# Designing a minibinder against Spx

The target is the bacterial regulatory protein Spx.

Target sequence: MKVLFIEYPKCSTCQKAKKHLLSLGVEVEARHIVEDTPSVEELTAWWKRSGLPLKKFFNTSGNLYKELHMKERLPLMSEEEQLKLLSEHGMLIKRPLLVTEQVVLVGFKEENYTNLCSQS

Starting binder: EEYFDEYELNNYFSDVNFEDFKEWLKEKKGITLKSEDEMEEYDDFMEEYSEENYEERKEEAKEKMRRR

The two are predicted to dock like this:
Amino acid sequence: MKVLFIEYPKCSTCQKAKKHLLSLGVEVEARHIVEDTPSVEELTAWWKRSGLPLKKFFNTSGNLYKELHMKERLPLMSEEEQLKLLSEHGMLIKRPLLVTEQVVLVGFKEENYTNLCSQS
Amino acid sequence: EEYFDEYELNNYFSDVNFEDFKEWLKEKKGITLKSEDEMEEYDDFMEEYSEENYEERKEEAKEKMRRR
């Protein structure tokens, strides 16, 4: 099983997630969320694959989220506008992202990683 | 002079302290958080926590960067 792991390497949550992910024995392709920010097209596809509300893709506890006044702006933005904004600001995107051909997980919950990756 | 890398500041700010959030969640919402893994289940409350404590948390993040 090969997975794409979108991370900010200095993020403690990403580090914990990656350590857990590697312990599950899957082949991991790591991608830096700032240096190689997901495109609008990637985020759109991942959002639809995730089945989650688009807001889940926003780093709502982050400084940039607050500085851009996203709590007030999000209800006024179309989904297309939100996806474009995420693609322009890697630190605005909730991290880590775990992307497979069938599933996208947003943020880190150990149980979800274990359940997804332990199906063999 | 105090220069703070915007990406590192954002990273430290986004790294919500488990014990602080656990205490806030119990005090404000009556919810007992049993482990750090459960924090992800409470994204909406975490957003609220971050906003209520924004200035304090921003200063804490800067202090962490100063002491590295």

Every structure here was predicted, and every binding outcome was computed from those structures rather than measured.

## The binder's first loop and middle helices

The first variant replaced V with H at position 16, in the loop after helix 1, and the predicted effect was neutral. The valine had only grazed target S61, and the histidine found no lasting partner. Hydrogen bonds shifted elsewhere without net benefit, so the starting design remained the baseline, the best design so far.

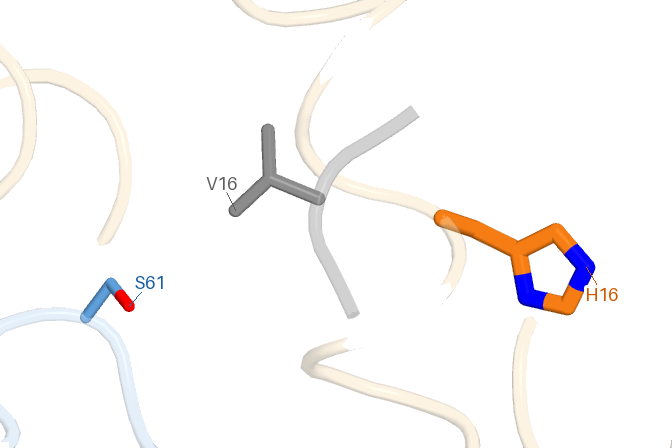
V to H at position 16 near target S61, with the old side chain gray, the new one orange and the target blue. In every panel, a dashed line is a polar contact in that particular model; some don't hold up in repeat predictions, and the text doesn't count them.

With D to A at position 37, in helix 3, the modelled interface held steady. The aspartate had sat near target E110, another negative charge, whereas alanine made no consistent contact. Separating like charges can help, but any repulsion here was apparently mild, and the replacement was not kept.

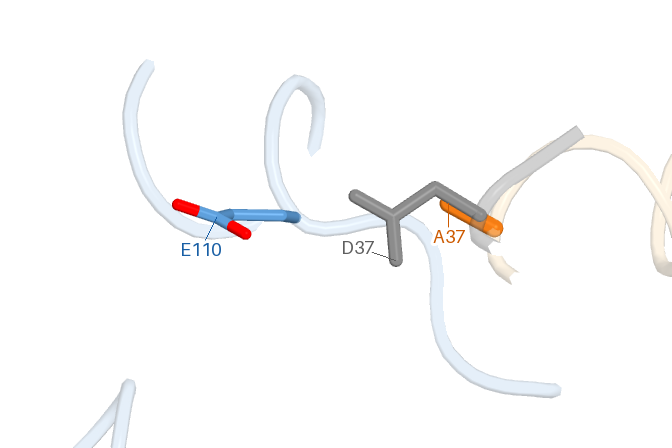
D to A at position 37, shown with target E110.

Pairing K to M at position 22 with E to K at position 27 made no appreciable predicted difference. Neither of these helix 2 positions engaged the target before or after, which probably explains why their charges could change so freely. The baseline stayed as it was.

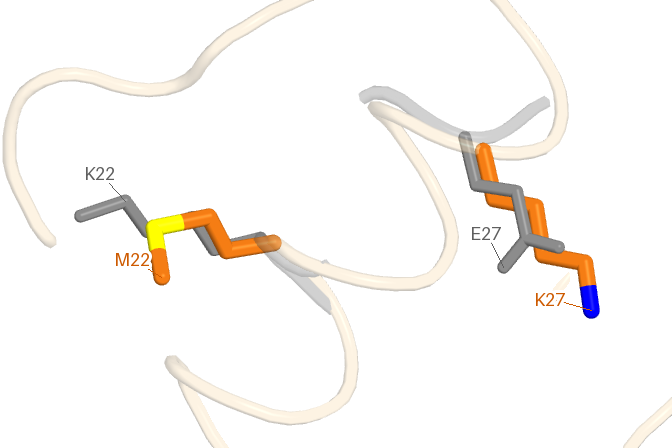
K to M at position 22 and E to K at position 27, with no target residue near enough to draw.

## The surfaces around target K55, N63 and K109

For E to D at position 41 (helix 3) together with Y to Q at position 54 (helix 4), the predicted effect was negative. In the baseline, binder E41 formed a salt bridge with target K109, while binder Y54 hydrogen-bonded to target N63 and lay against target K66. The variant could not be placed reliably on Spx and was dropped. A shorter acid or a missing ring could each have been responsible.

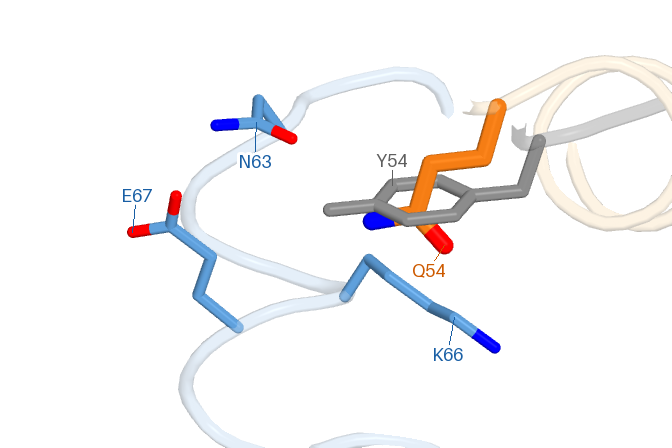
Y to Q at position 54, with target N63, K66 and E67.

A variant carrying L to N at position 9, in helix 1, and D to S at position 37 was expected to be a weaker binder. Its binding orientation was uncertain, and it was discarded. The old contacts explain little, since the leucine only brushed target N63 and the aspartate had already proved replaceable by alanine. Asparagine may have unsettled the helix, but it was not tested alone.

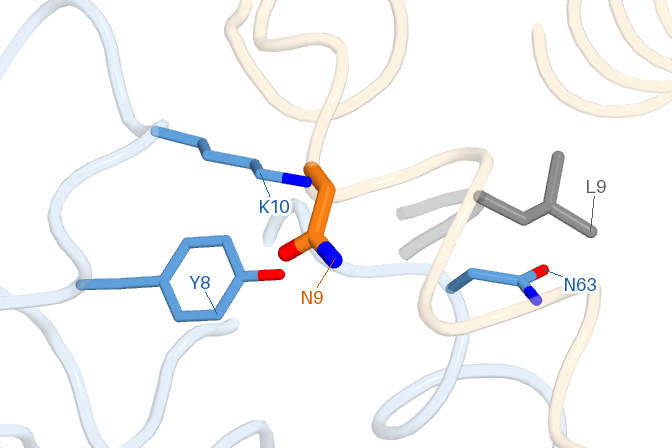
L to N at position 9, overlaid on the baseline pose near target Y8, K10 and N63.

Combining D to N at position 37 with Y to F at position 54 left the modelled interface about as good as the baseline, which was retained. The asparagine made only glancing contact with target K109 and E110. Phenylalanine gave up the hydrogen bond to target N63 but rested against both N63 and K66, suggesting that the tyrosine hydroxyl was dispensable.

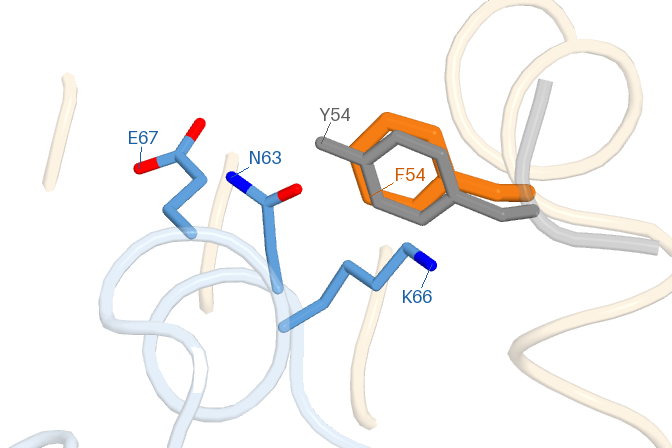
Y to F at position 54, beside target N63, K66 and E67.

E to D at position 51, in helix 4, brought neither a predicted gain nor a loss. Glutamate had lain against target K71 and formed a salt bridge with it. The shorter aspartate lost that packing but paired with both target K66 and K71, perhaps an even trade. The baseline was unchanged.

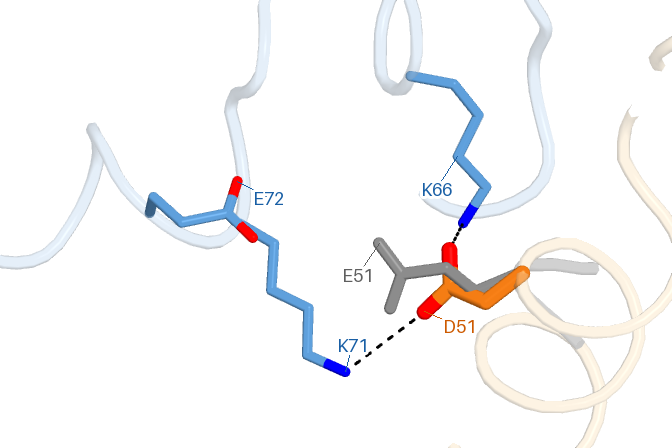
E to D at position 51, among target K66, K71 and E72.

The next variant joined F to Q at position 13 (helix 1) with S to H at position 50 (helix 4), and its predicted effect was neutral. Phenylalanine had covered target S61, G62 and N63, a stretch that glutamine hardly reached. Histidine preserved the serine's contact with target S61, and binder N10 gained a hydrogen bond to target N63. The ring at position 13 thus seemed inessential, though neither replacement was adopted.

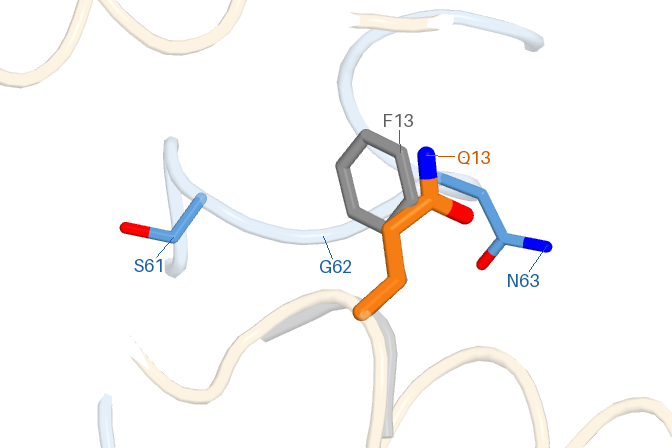
F to Q at position 13, facing target S61, G62 and N63.

After E to S at position 47, in helix 4, the modelled interface was no better or worse. Glutamate's salt bridge to target K55 and hydrogen bond to target Y65 disappeared, but serine bonded to the backbone of target T60. New hydrogen bonds from the binder's backbone to target T60 and S61 may also have compensated. The baseline kept its glutamate.

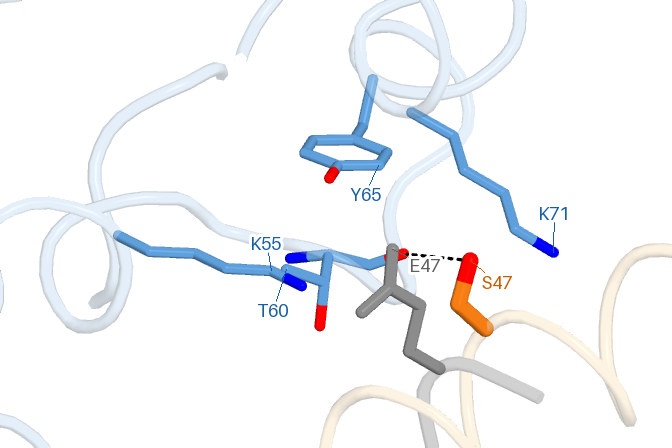
E to S at position 47, with target K55, T60, Y65 and K71.

Changing E to K at both positions 41 and 47 produced a predicted loss. The glutamates had paired with target K109 and K55 respectively, and the variant had no dependable binding arrangement. Repulsion between lysines is a plausible cause, although the two positions cannot be separated here. Both replacements were dropped.

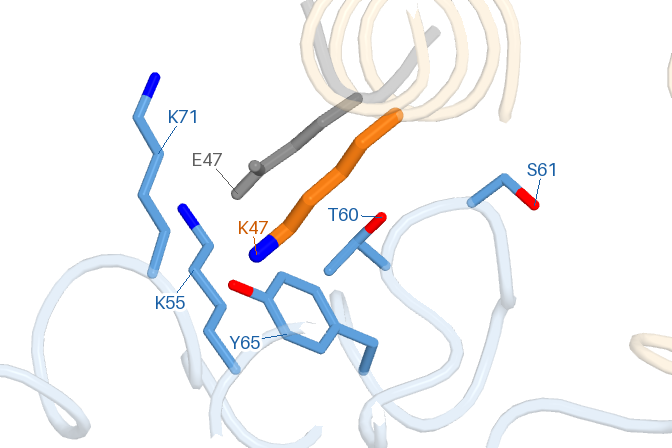
E to K at position 47, overlaid on the baseline pose near target K55, T60, S61, Y65 and K71.

## Around target Y8, S12 and the S61 to L64 stretch

The modelled interface improved with Y to E at position 7, in helix 1, plus D to E at position 15, in the following loop. Binder E7 kept the tyrosine's contacts with target V34 and M91, and added packing and a hydrogen bond with target Y8. Binder E15 bonded to the backbone of target S12, where aspartate had bonded to the side chain. Either could have helped, and both entered the baseline.

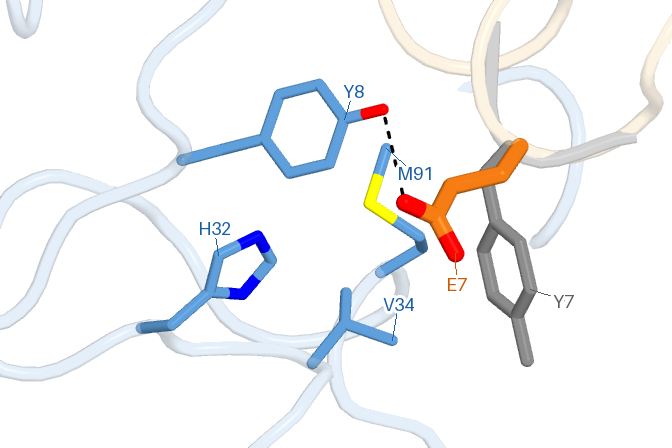
Y to E at position 7, with target Y8, H32, V34 and M91.

When E to A at position 41 was combined with S to A at position 50, the modelled interface deteriorated. Binder A50 still touched target S61, but binder A41 could not maintain the salt bridge to target K109. That bridge is the likelier explanation, since every variant altering position 41 fared worse, though each carried a second replacement. This pair was set aside.

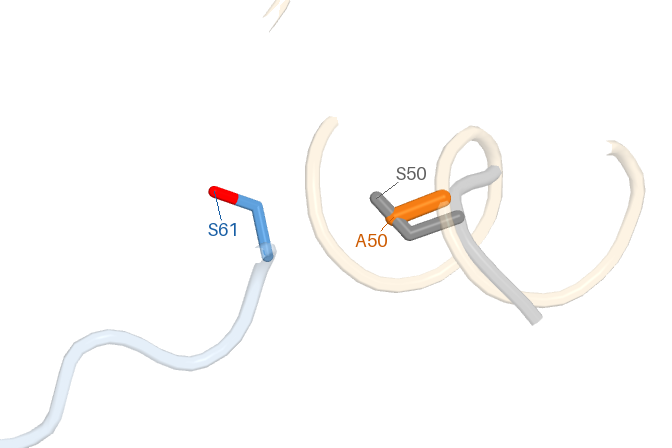
S to A at position 50, next to target S61.

N to D at position 10, in helix 1, along with V to I at position 16, gave a large predicted gain. Asparagine had rested against target L64 and M91. Aspartate stayed against M91 and accepted hydrogen bonds from the backbone of target N63 and L64. These residues begin a helix, where exposed NH groups and partial positive charge generally suit a carboxylate. Isoleucine, like valine, only skimmed target S61, so the contacts point to position 10 without isolating it. Both replacements were carried forward.

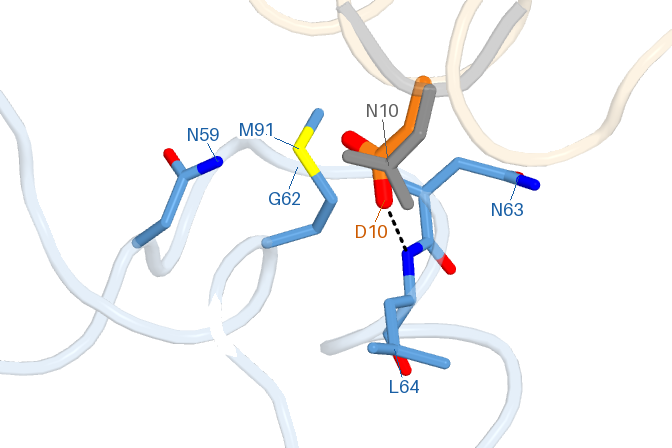
N to D at position 10, amid target N59, G62, N63, L64 and M91.

Two helix 1 replacements, E to Y at position 8 and N to Q at position 11, had a strongly negative predicted effect. Position 8 had little contact with Spx in either form. Binder N11, however, had fitted against target Y8 and C11 while hydrogen-bonding to target R95 and the backbone of target K10. Glutamine kept the backbone bond but lost C11 and R95, possibly because it was too long for the site. The tyrosine may have contributed, and neither was kept.

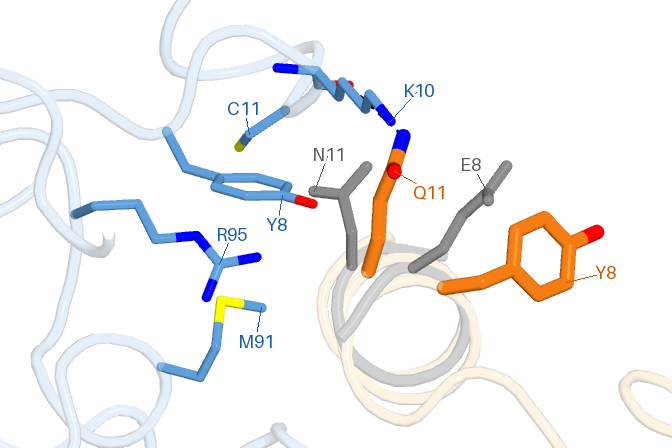
N to Q at position 11 and E to Y at position 8, with target Y8, K10, C11, M91 and R95.

With F to L at position 13 alone, the design was expected to be a stronger binder and became the baseline. Leucine touched only target N63, giving up S61 and G62, and salt bridges to target K71 and E67 were lost elsewhere. Meanwhile, binder E15 settled against target C11 and S12 and gained a bond to the backbone of target T13. A smaller but still hydrophobic side chain may have let the binder seat better, a benefit not seen in the earlier glutamine variant.

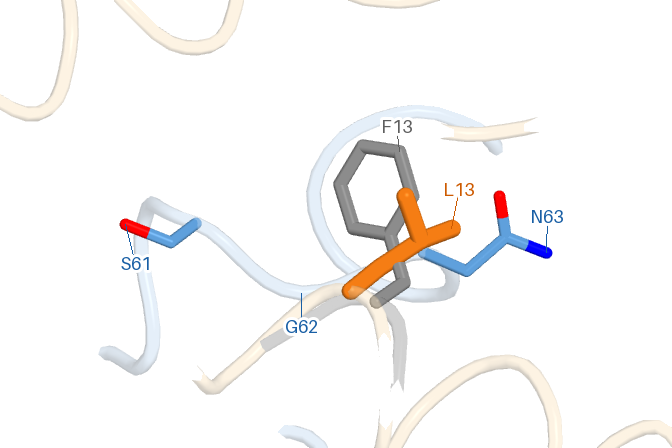
F to L at position 13, beside target S61, G62 and N63.

## The contact faces of binder helices 3 and 4

Next came E to L at position 40, in helix 3, with E to D at position 51, and the predicted effect was positive. Position 40 exchanged a salt bridge to target K94 for contact with target G107, whose lack of a side chain leaves backbone for a leucine to cover. Binder D51 bridged target K66 and K71, where glutamate in this baseline bridged only K66. Since D51 alone had been neutral, leucine probably mattered more, although that comparison used an older baseline. Both were adopted.

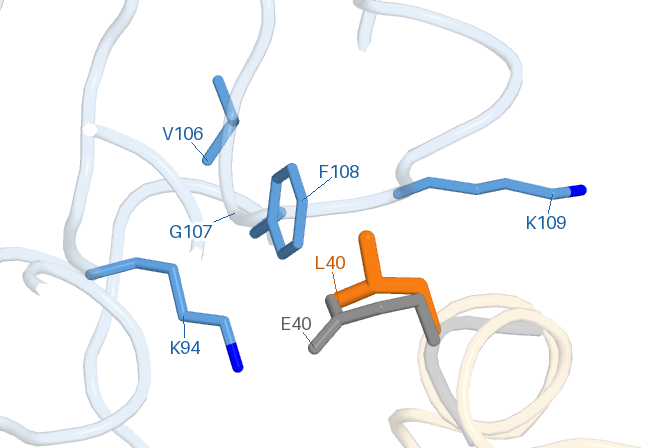
E to L at position 40, with target K94, V106, G107, F108 and K109.

D to E at position 37 plus E to D at position 47 resulted in a predicted loss, so the baseline stood. By now binder D37 was hydrogen-bonding to the backbone of target E110 and E111. The longer glutamate lost those bonds and sat near the negative charge of E110. At position 47, aspartate retained the bridge to target K55 but lost target Y65. Serine had also lost Y65 without penalty, which casts more suspicion on position 37.

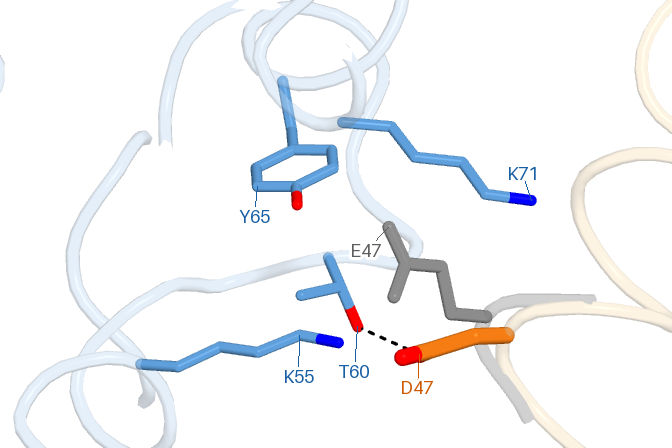
E to D at position 47, near target K55, T60, Y65 and K71.

## The target backbone near N63 and S12

Under Y in place of D at position 10 and M to T at position 46, in helix 4, the modelled interface deteriorated sharply. Tyrosine touched target N63, L64, E67 and M91 and hydrogen-bonded to E67, but the aspartate's bonds to the target backbone were gone. Position 46 was marginal to the interface either way. The added bulk seemingly could not substitute for a carboxylate at the start of the target helix, although threonine's poor helix propensity may also have counted. The variant was discarded.

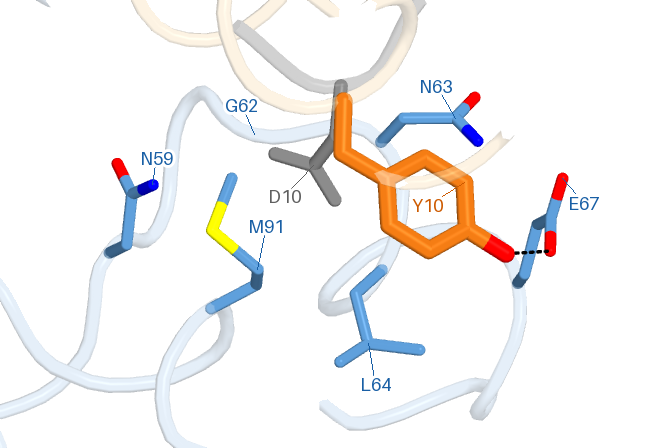
D to Y at position 10, with target N59, G62, N63, L64, E67 and M91.

The variant with N to I at position 11 and E to F at position 15 was expected to be a much weaker binder and was not retained. No trustworthy placement emerged, so its contacts are unknown. Neither hydrophobic side chain could supply the old hydrogen bonds, from binder N11 to target K10 and R95 and from binder E15 to target S12 and T13, which likely left this polar patch poorly matched.

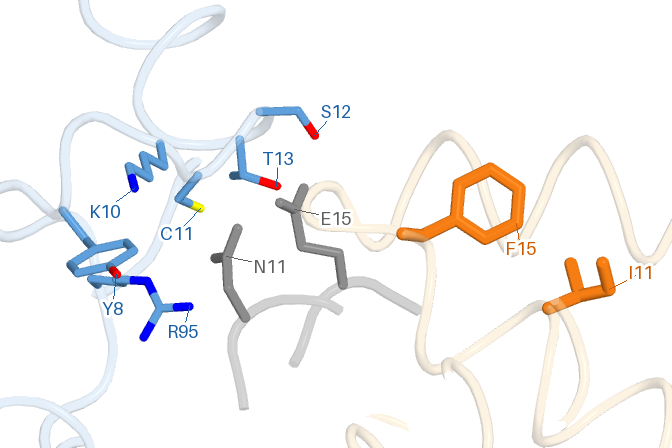
E to F at position 15 and N to I at position 11, overlaid on the baseline pose with target Y8, K10, C11, S12, T13 and R95.

## The whole interface

The best design carried E7, D10, L13, E15, I16, L40 and D51, and was expected to be a much stronger binder than the starting one.

Final binder: EEYFDEEELDNYLSEINFEDFKEWLKEKKGITLKSEDEMLEYDDFMEEYSDENYEERKEEAKEKMRRR

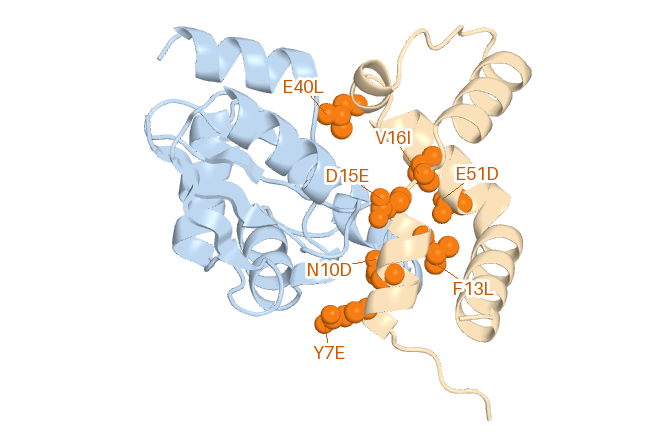
The final complex, with Spx pale blue, the binder pale orange and side chains that differ from the start as orange spheres.

The predictions favor polar side chains that meet the target's exposed backbone: aspartate at binder position 10 for target N63 and L64, asparagine at 11 for target K10 and the R95 side chain, glutamate at 15 for target S12 and T13, and, in the later designs, aspartate at 37 for target E110 and E111. Around these, they favor glutamate at 7 beside target Y8, and leucines at 13 and 40 against target N63 and G107. Acids at 41, 47 and 51 complement the target's lysines, although 47 tolerated serine, and either tyrosine or phenylalanine served at 54.

The things to avoid, all inferred from paired replacements, are a bulky ring at binder position 10, a longer side chain at 11, hydrophobic residues at 11 and 15, lysines facing the target's lysines, and giving up the glutamate at 41.